Nanobody variants against a putative intracellular protease/amidase from Pseudonocardiaceae

Target sequence, possibly a single domain of the protein: MTNVLLVLTSAASLGGRPTGVWLEEFTVPLHAFHAAGFTVDVASVLGGTPPIDPASGSGGPTDTLALAEVDPKAYDAVFLVGGHGAMADFPDNPDLTQVLRNTPVVAAVCHGSAGLLNVPELVSGKVVTVFSDSEETAAGADAIIPFSLARKMVELGANVEAGDPFTSSVRQDGKLFTGQNPQSSGALADLVVRELR

Starting nanobody (VHH) sequence: DVQLVESGGGVVQPGGSLRLSCVASGYTVKYGWIGWYRQAPGKEREKVAHIDAKGSTEYADSAKGRFTISRDESKNTVYLQMNSLRPEDTAAYYCRAASAGDYRGYWGQGTLVTVSS

The site combined helical target residues, including H84, T137, A139, P182 and Q183, with loop residues, including W22, F131 and the D164–T167 stretch. The nanobody's CDR3 reached both groups through R96, A98, A100 and Y103. Its W33 (CDR1) and framework residues Y37 and K47 gathered around target D164, while its K54 (CDR2) paired with target D142.

Nothing was measured, and all structures and outcomes here are computed predictions. Residues were numbered sequentially along each chain, not by an antibody scheme. Every change was made in the nanobody, and each variant was compared with the parent sequence, meaning the best design up to that point.

Variant 1. W33Y/S99T/Y103F changed three aromatic or polar residues. W33 had rested on target D164 and P165, and S99 had grazed F166. Y103 had sat among target W22, F131, A139, F166 and P182, hydrogen-bonding to H84 and, through its backbone, to Q183. The modeled complex suggested much looser binding than the parent's. No reliable pose emerged, and the loss could not be assigned to any one change.

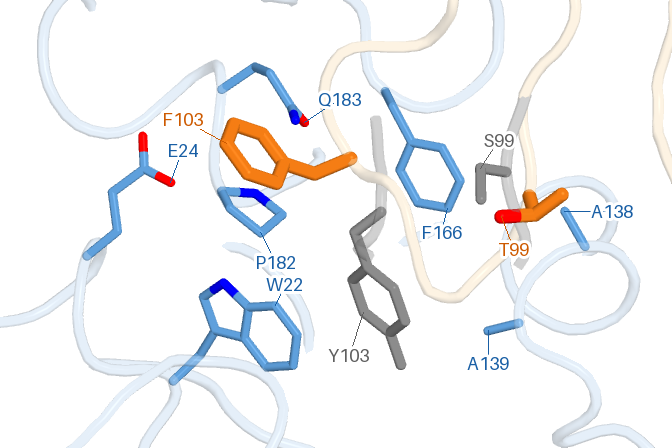
Y103F and S99T overlaid on the parent pose near target W22, A139, F166 and P182, with old side chains gray, new ones orange and target residues blue. These views use one predicted model apiece and draw its polar contacts as dashes; the text follows the consensus of the predictions, so the two can differ.

Variant 2. G105R replaced a CDR3 glycine that only brushed target F166. The predicted effect on affinity was strongly detrimental, and the nanobody had no dependable placement. Glycine takes little room and allows unusual backbone angles, so arginine may have crowded the interface or distorted the loop.

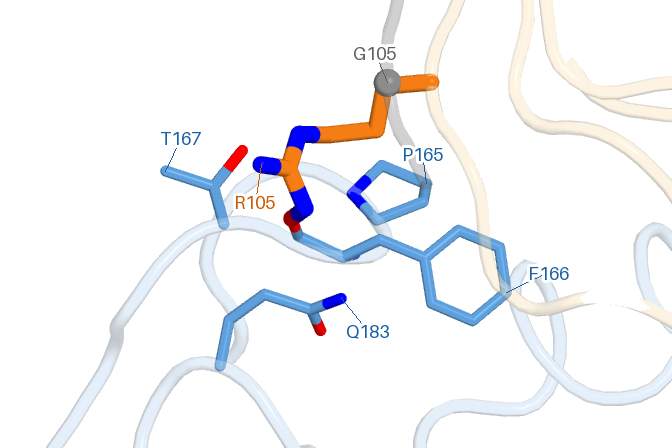
G105R beside target P165, F166, T167 and Q183.

Variant 3. Y31N changed a CDR1 tyrosine with no lasting target contact. The variant was a keeper, predicted to bind better, and became the parent sequence. N31 made no lasting contact either, but nanobody A53 now packed against target T137. Any benefit was probably indirect, perhaps through the way CDR1 and CDR2 settled together.

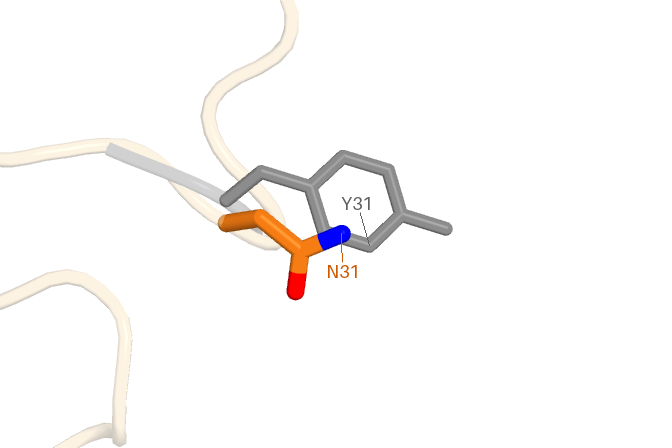
Y31N, with no target residue near enough to be drawn.

Variant 4. R96H replaced the CDR3 arginine that hydrogen-bonded to target T167 and the backbone of P165 and F166. Given this change, the nanobody was expected to bind far worse, and its position became uncertain. The short, rigid histidine probably neither reached those partners nor packed well enough to compensate.

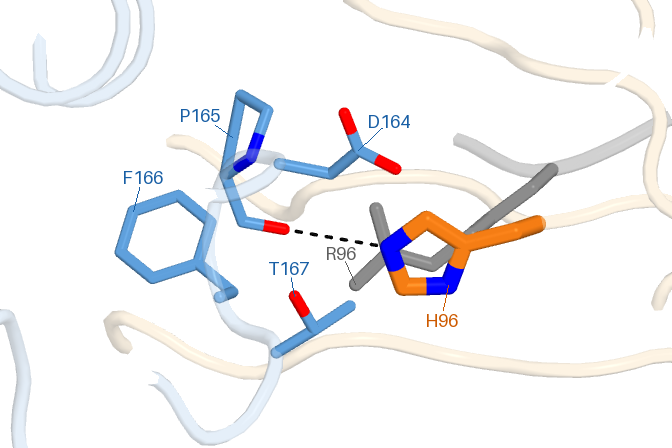
R96H beside target D164, P165, F166 and T167.

Variant 5. Y103E changed the CDR3 ring that lay against target W22, F131, A139 and F166 and hydrogen-bonded to H84. Modeling suggested that binding loosened greatly, with no well-defined complex. Glutamate likely gave up the ring's packing while pushing a charge into a largely nonpolar pocket.

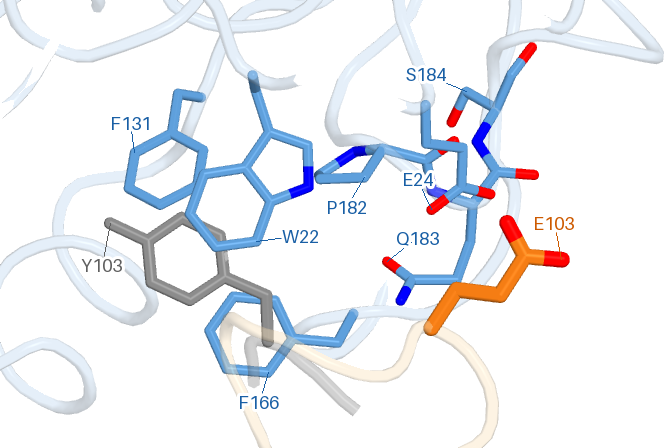
Y103E overlaid on the parent pose among target W22, E24, F131, F166 and P182.

Variant 6. K54Y replaced the CDR2 lysine that leaned on target T137 and formed a salt bridge with D142. The computed effect on affinity was severely detrimental, and no trustworthy pose was found. Tyrosine has no positive charge to offer an aspartate, so the lost ion pair was a plausible cause.

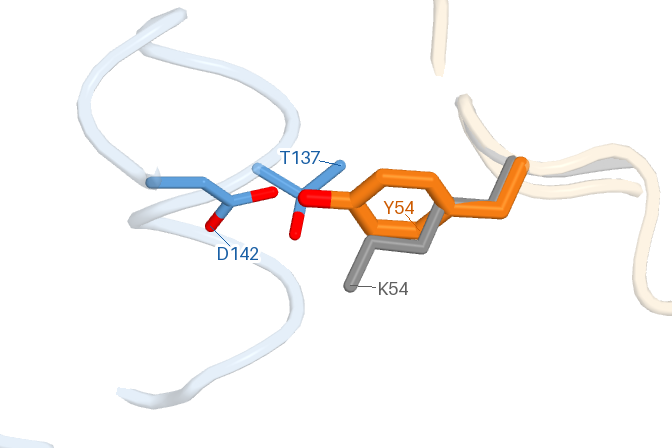
K54Y overlaid on the parent pose next to target T137 and D142.

Variant 7. S99T added a methyl group to a CDR3 serine in marginal contact with target F166. The variant was dropped, predicted to bind far worse and lacking a settled pose. So light a contact did not explain the loss, though a branched side chain may have upset the loop's shape. This change might by itself have accounted for variant 1.

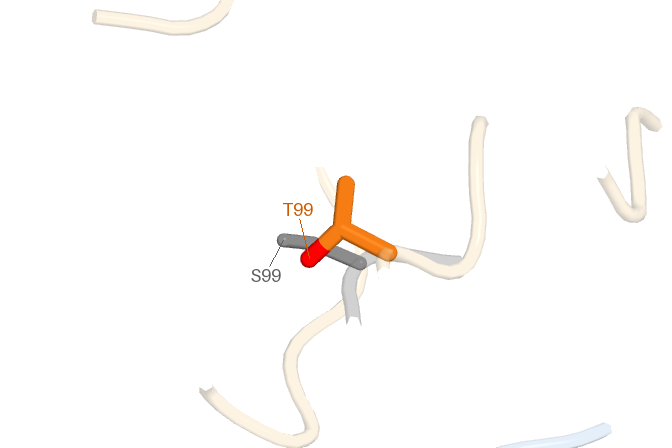
S99T, with no target residue within drawing range.

Variant 8. K54S/S99A/A100L altered the lysine paired with target D142, the serine near F166 and the CDR3 alanine that packed on A139. With these changes the nanobody was expected to bind worse, and it could not be placed reliably. A lost salt bridge, an altered loop or leucine's extra bulk could each have contributed.

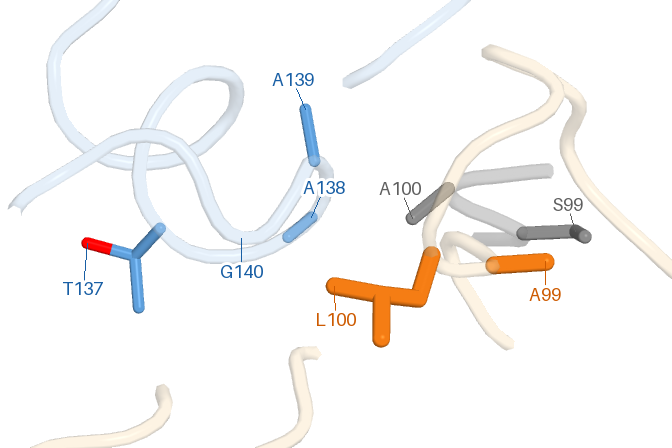
A100L and S99A near target T137, A138, A139 and G140.

Variant 9. Y103K again replaced the ring held by target W22, F131, A139 and F166. The model suggested much weaker binding and gave no convincing pose. Lysine fared as glutamate had, which implied that the pocket was ill suited to a flexible, charged side chain of either sign.

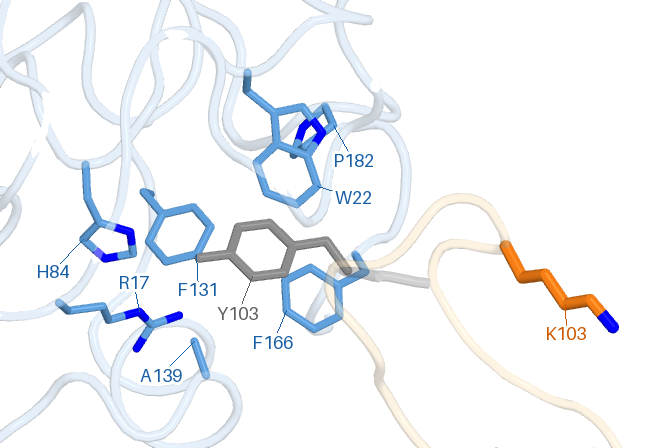
Y103K overlaid on the parent pose among target R17, W22, H84, F131 and F166.

Variant 10. W33M/Y103L/R104T changed the tryptophan on target D164 and P165, the tyrosine in the W22 pocket and a CDR3 arginine that skimmed F166 and Q183. The predicted effect on affinity was highly detrimental, and the binding mode was unresolved. Methionine and leucine are hydrophobic but lack the flat faces of the rings they replaced. That may have mattered, although no change was isolated.

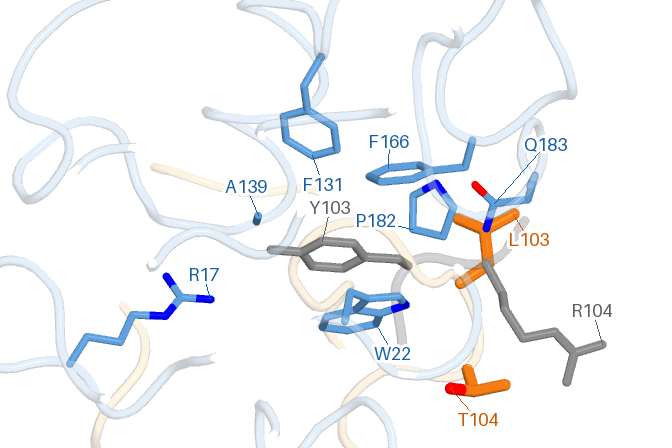
Y103L and R104T near target W22, F131, A139, F166 and Q183.

Variant 11. R96I/S99Y/G101V changed the arginine bonded to target P165–T167, the serine near F166 and a CDR3 glycine that just reached A55. This variant was dropped, with far poorer predicted binding and no credible pose. Enlarging two small loop residues could have reshaped CDR3, so the result said little about isoleucine at 96.

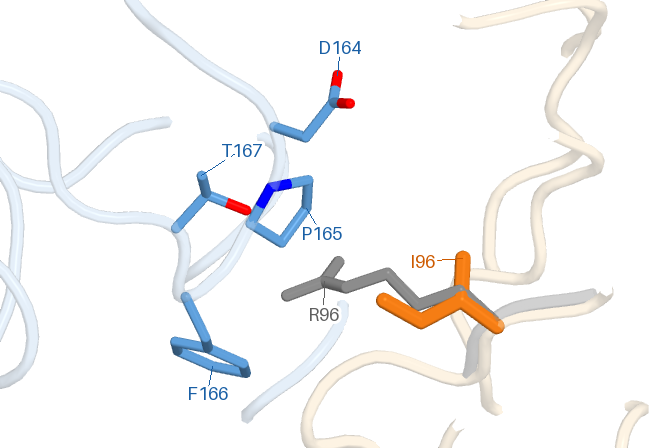
R96I overlaid on the parent pose beside target D164, P165, F166 and T167.

Variant 12. R96Q/S99V/R104Q changed the same arginine and serine, along with the arginine at the edge of target F166 and Q183. The nanobody was expected to bind much worse with this set, and no stable placement appeared. Valine branches as threonine does and may have repeated the problem of S99T, leaving the two glutamines hard to judge.

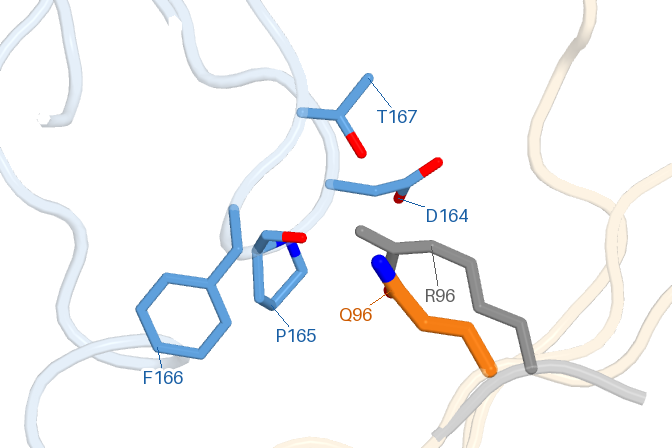
R96Q beside target D164, P165, F166 and T167.

Variant 13. G105R, at the glycine bordering target F166, was tried again, now in the parent carrying N31. The modeled complex suggested far looser binding, once more without a reliable pose. The CDR1 change evidently did not relieve whatever crowding or strain the arginine introduced.

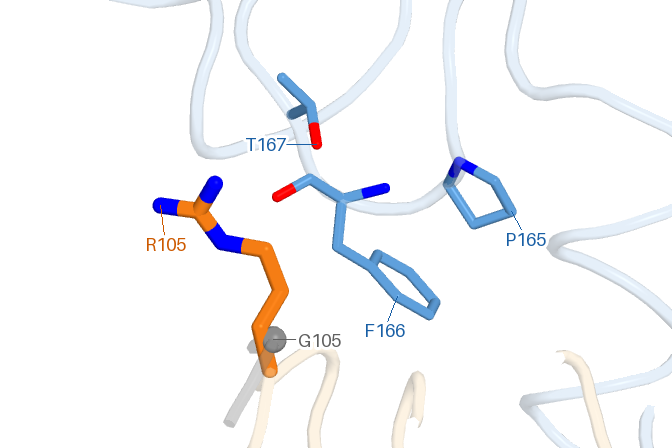
G105R near target P165, F166 and T167.

Variant 14. R96L/Y103F/R104S replaced the arginine hydrogen-bonded to target P165–T167, the pocket tyrosine bonded to H84 and the arginine lightly touching F166 and Q183. The predicted effect on affinity was strongly beneficial, and this became the parent sequence. The pose shifted, with L96 packing on target P165 and F166 and S104 staying peripheral. F103 kept the backbone hydrogen bond to Q183 and nestled against target W22, H84, C110, H111, F131, A139 and P182. Nanobody W33 moved from D164 and P165 to A138, Y37 traded its D164 hydrogen bond for packing on P165, and R45 came against D164. Nonpolar side chains may have fitted these surfaces better, with phenylalanine sparing the pocket a buried hydroxyl, but the credit belonged to the three changes together.

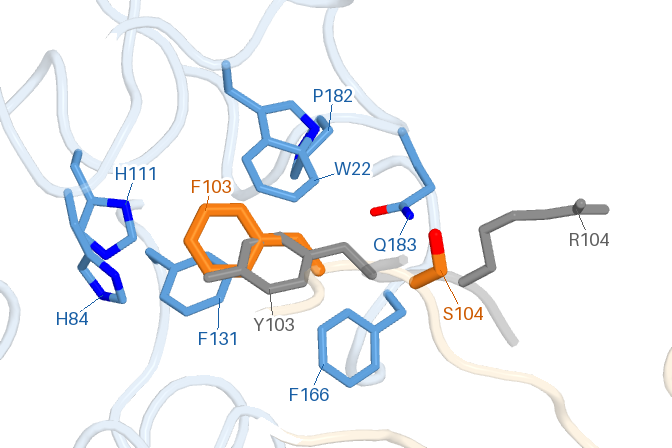
Y103F and R104S among target W22, H84, H111, F131, F166, P182 and Q183.

Variant 15. S99D changed the serine that, in the shifted pose, lay just within reach of target A138 and A139. The variant was dropped, as it was predicted to bind far worse and had no clear pose. A carboxylate would find no partner on those alanines. Since neutral threonine had also fared badly, a role for serine in shaping the loop seemed the broader explanation.

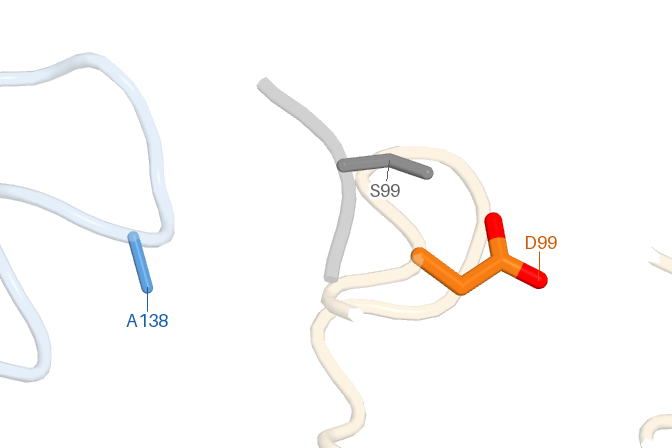
S99D overlaid on the parent pose near target A138.

Variant 16. S104N changed the serine at the fringe of target F166 and Q183. Given asparagine, the nanobody was expected to bind better, and this variant became the parent sequence. N104 kept those faint contacts and also brushed target W22. A compact amide may have suited the pocket's rim, but the contacts were too slight to explain the gain fully.

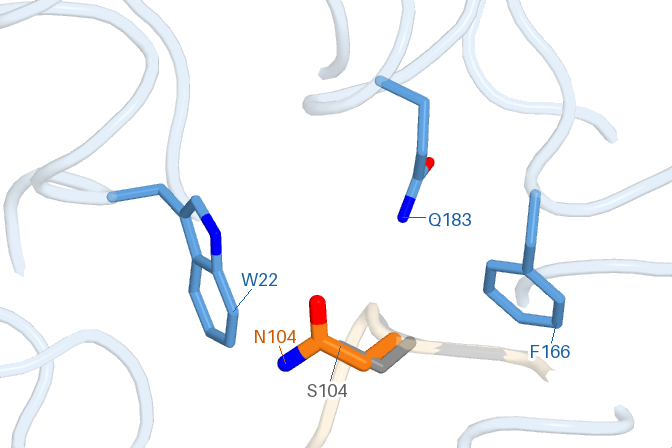
S104N near target W22, F166 and Q183.

Variant 17. L96R/G101R/F103R replaced the leucine on target P165 and F166, the glycine whose backbone now hydrogen-bonded to that of A139, and the phenylalanine filling the pocket. Modeling suggested greatly loosened binding, with no dependable complex. A charge at 103 was a likely contributor, given the glutamate and lysine results, though the other two arginines could not be judged separately.

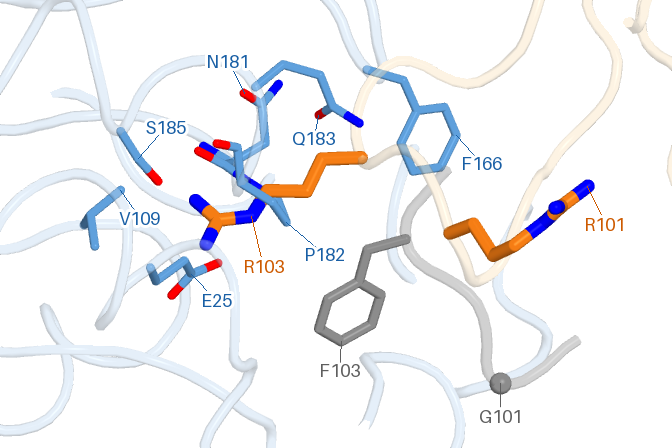
F103R and G101R overlaid on the parent pose near target E25, V109, F166, P182 and Q183.

Variant 18. N104L replaced the asparagine that lightly met target W22, F166 and Q183. The computed effect on affinity was strongly detrimental. L104 still grazed F166 and Q183 but no longer W22, a small difference for so large a loss. Leucine is close to asparagine in size, so polarity or backbone preference probably mattered more than bulk.

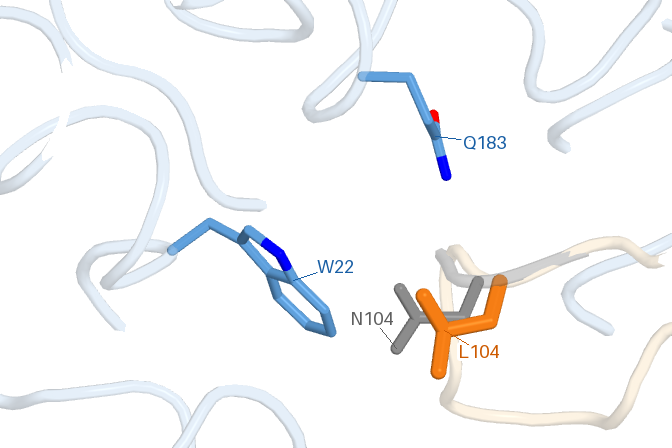
N104L near target W22 and Q183.

The best design overall was variant 16, which carried Y31N/R96L/Y103F/R104N relative to the start. It was predicted to bind far better than the starting nanobody, and its interface was modeled with confidence.

Final sequence: DVQLVESGGGVVQPGGSLRLSCVASGYTVKNGWIGWYRQAPGKEREKVAHIDAKGSTEYADSAKGRFTISRDESKNTVYLQMNSLRPEDTAAYYCLAASAGDFNGYWGQGTLVTVSS

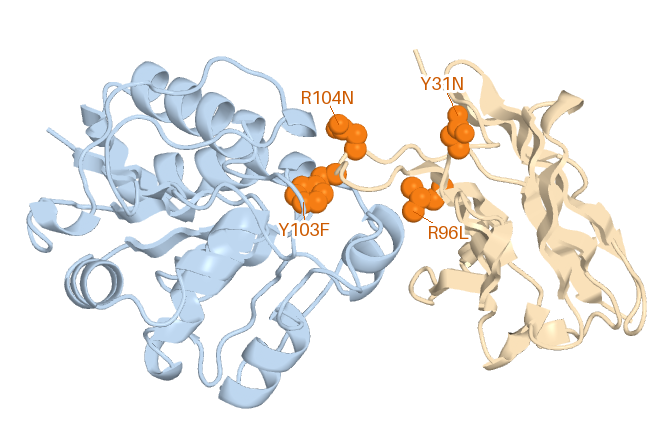
The whole final complex, with the target pale blue, the nanobody pale orange and the side chains that differ from the start as orange spheres.

The predictions favored an interface built on two nonpolar features of the target. The pocket lined by W22, H84, C110, H111, F131, A139 and P182 was best served by an uncharged aromatic ring at nanobody position 103, whose backbone bonded to target Q183. The P165–F166 surface took hydrophobic packing from nanobody L96, helped by Y37, A98 and W107. Phenylalanine at 103 and leucine at 96 were supported as part of a combination, never singly.

Around that core, the favored design placed nanobody W33 on target A138 and the G101 backbone against that of A139. Its framework supplied a salt bridge from R45 to target D164 and hydrogen bonds from W107 to T167 and the P165 backbone. The predictions also preferred asparagine at 31, away from the target, and at 104, on the pocket's rim.

They argued against a charge at 103, histidine at 96, leucine at 104, arginine in place of G105 and, at least in the earlier pose, tyrosine in place of K54. Every variant that replaced S99 also fared worse, so the predictions favored keeping that serine, little though it touched the target.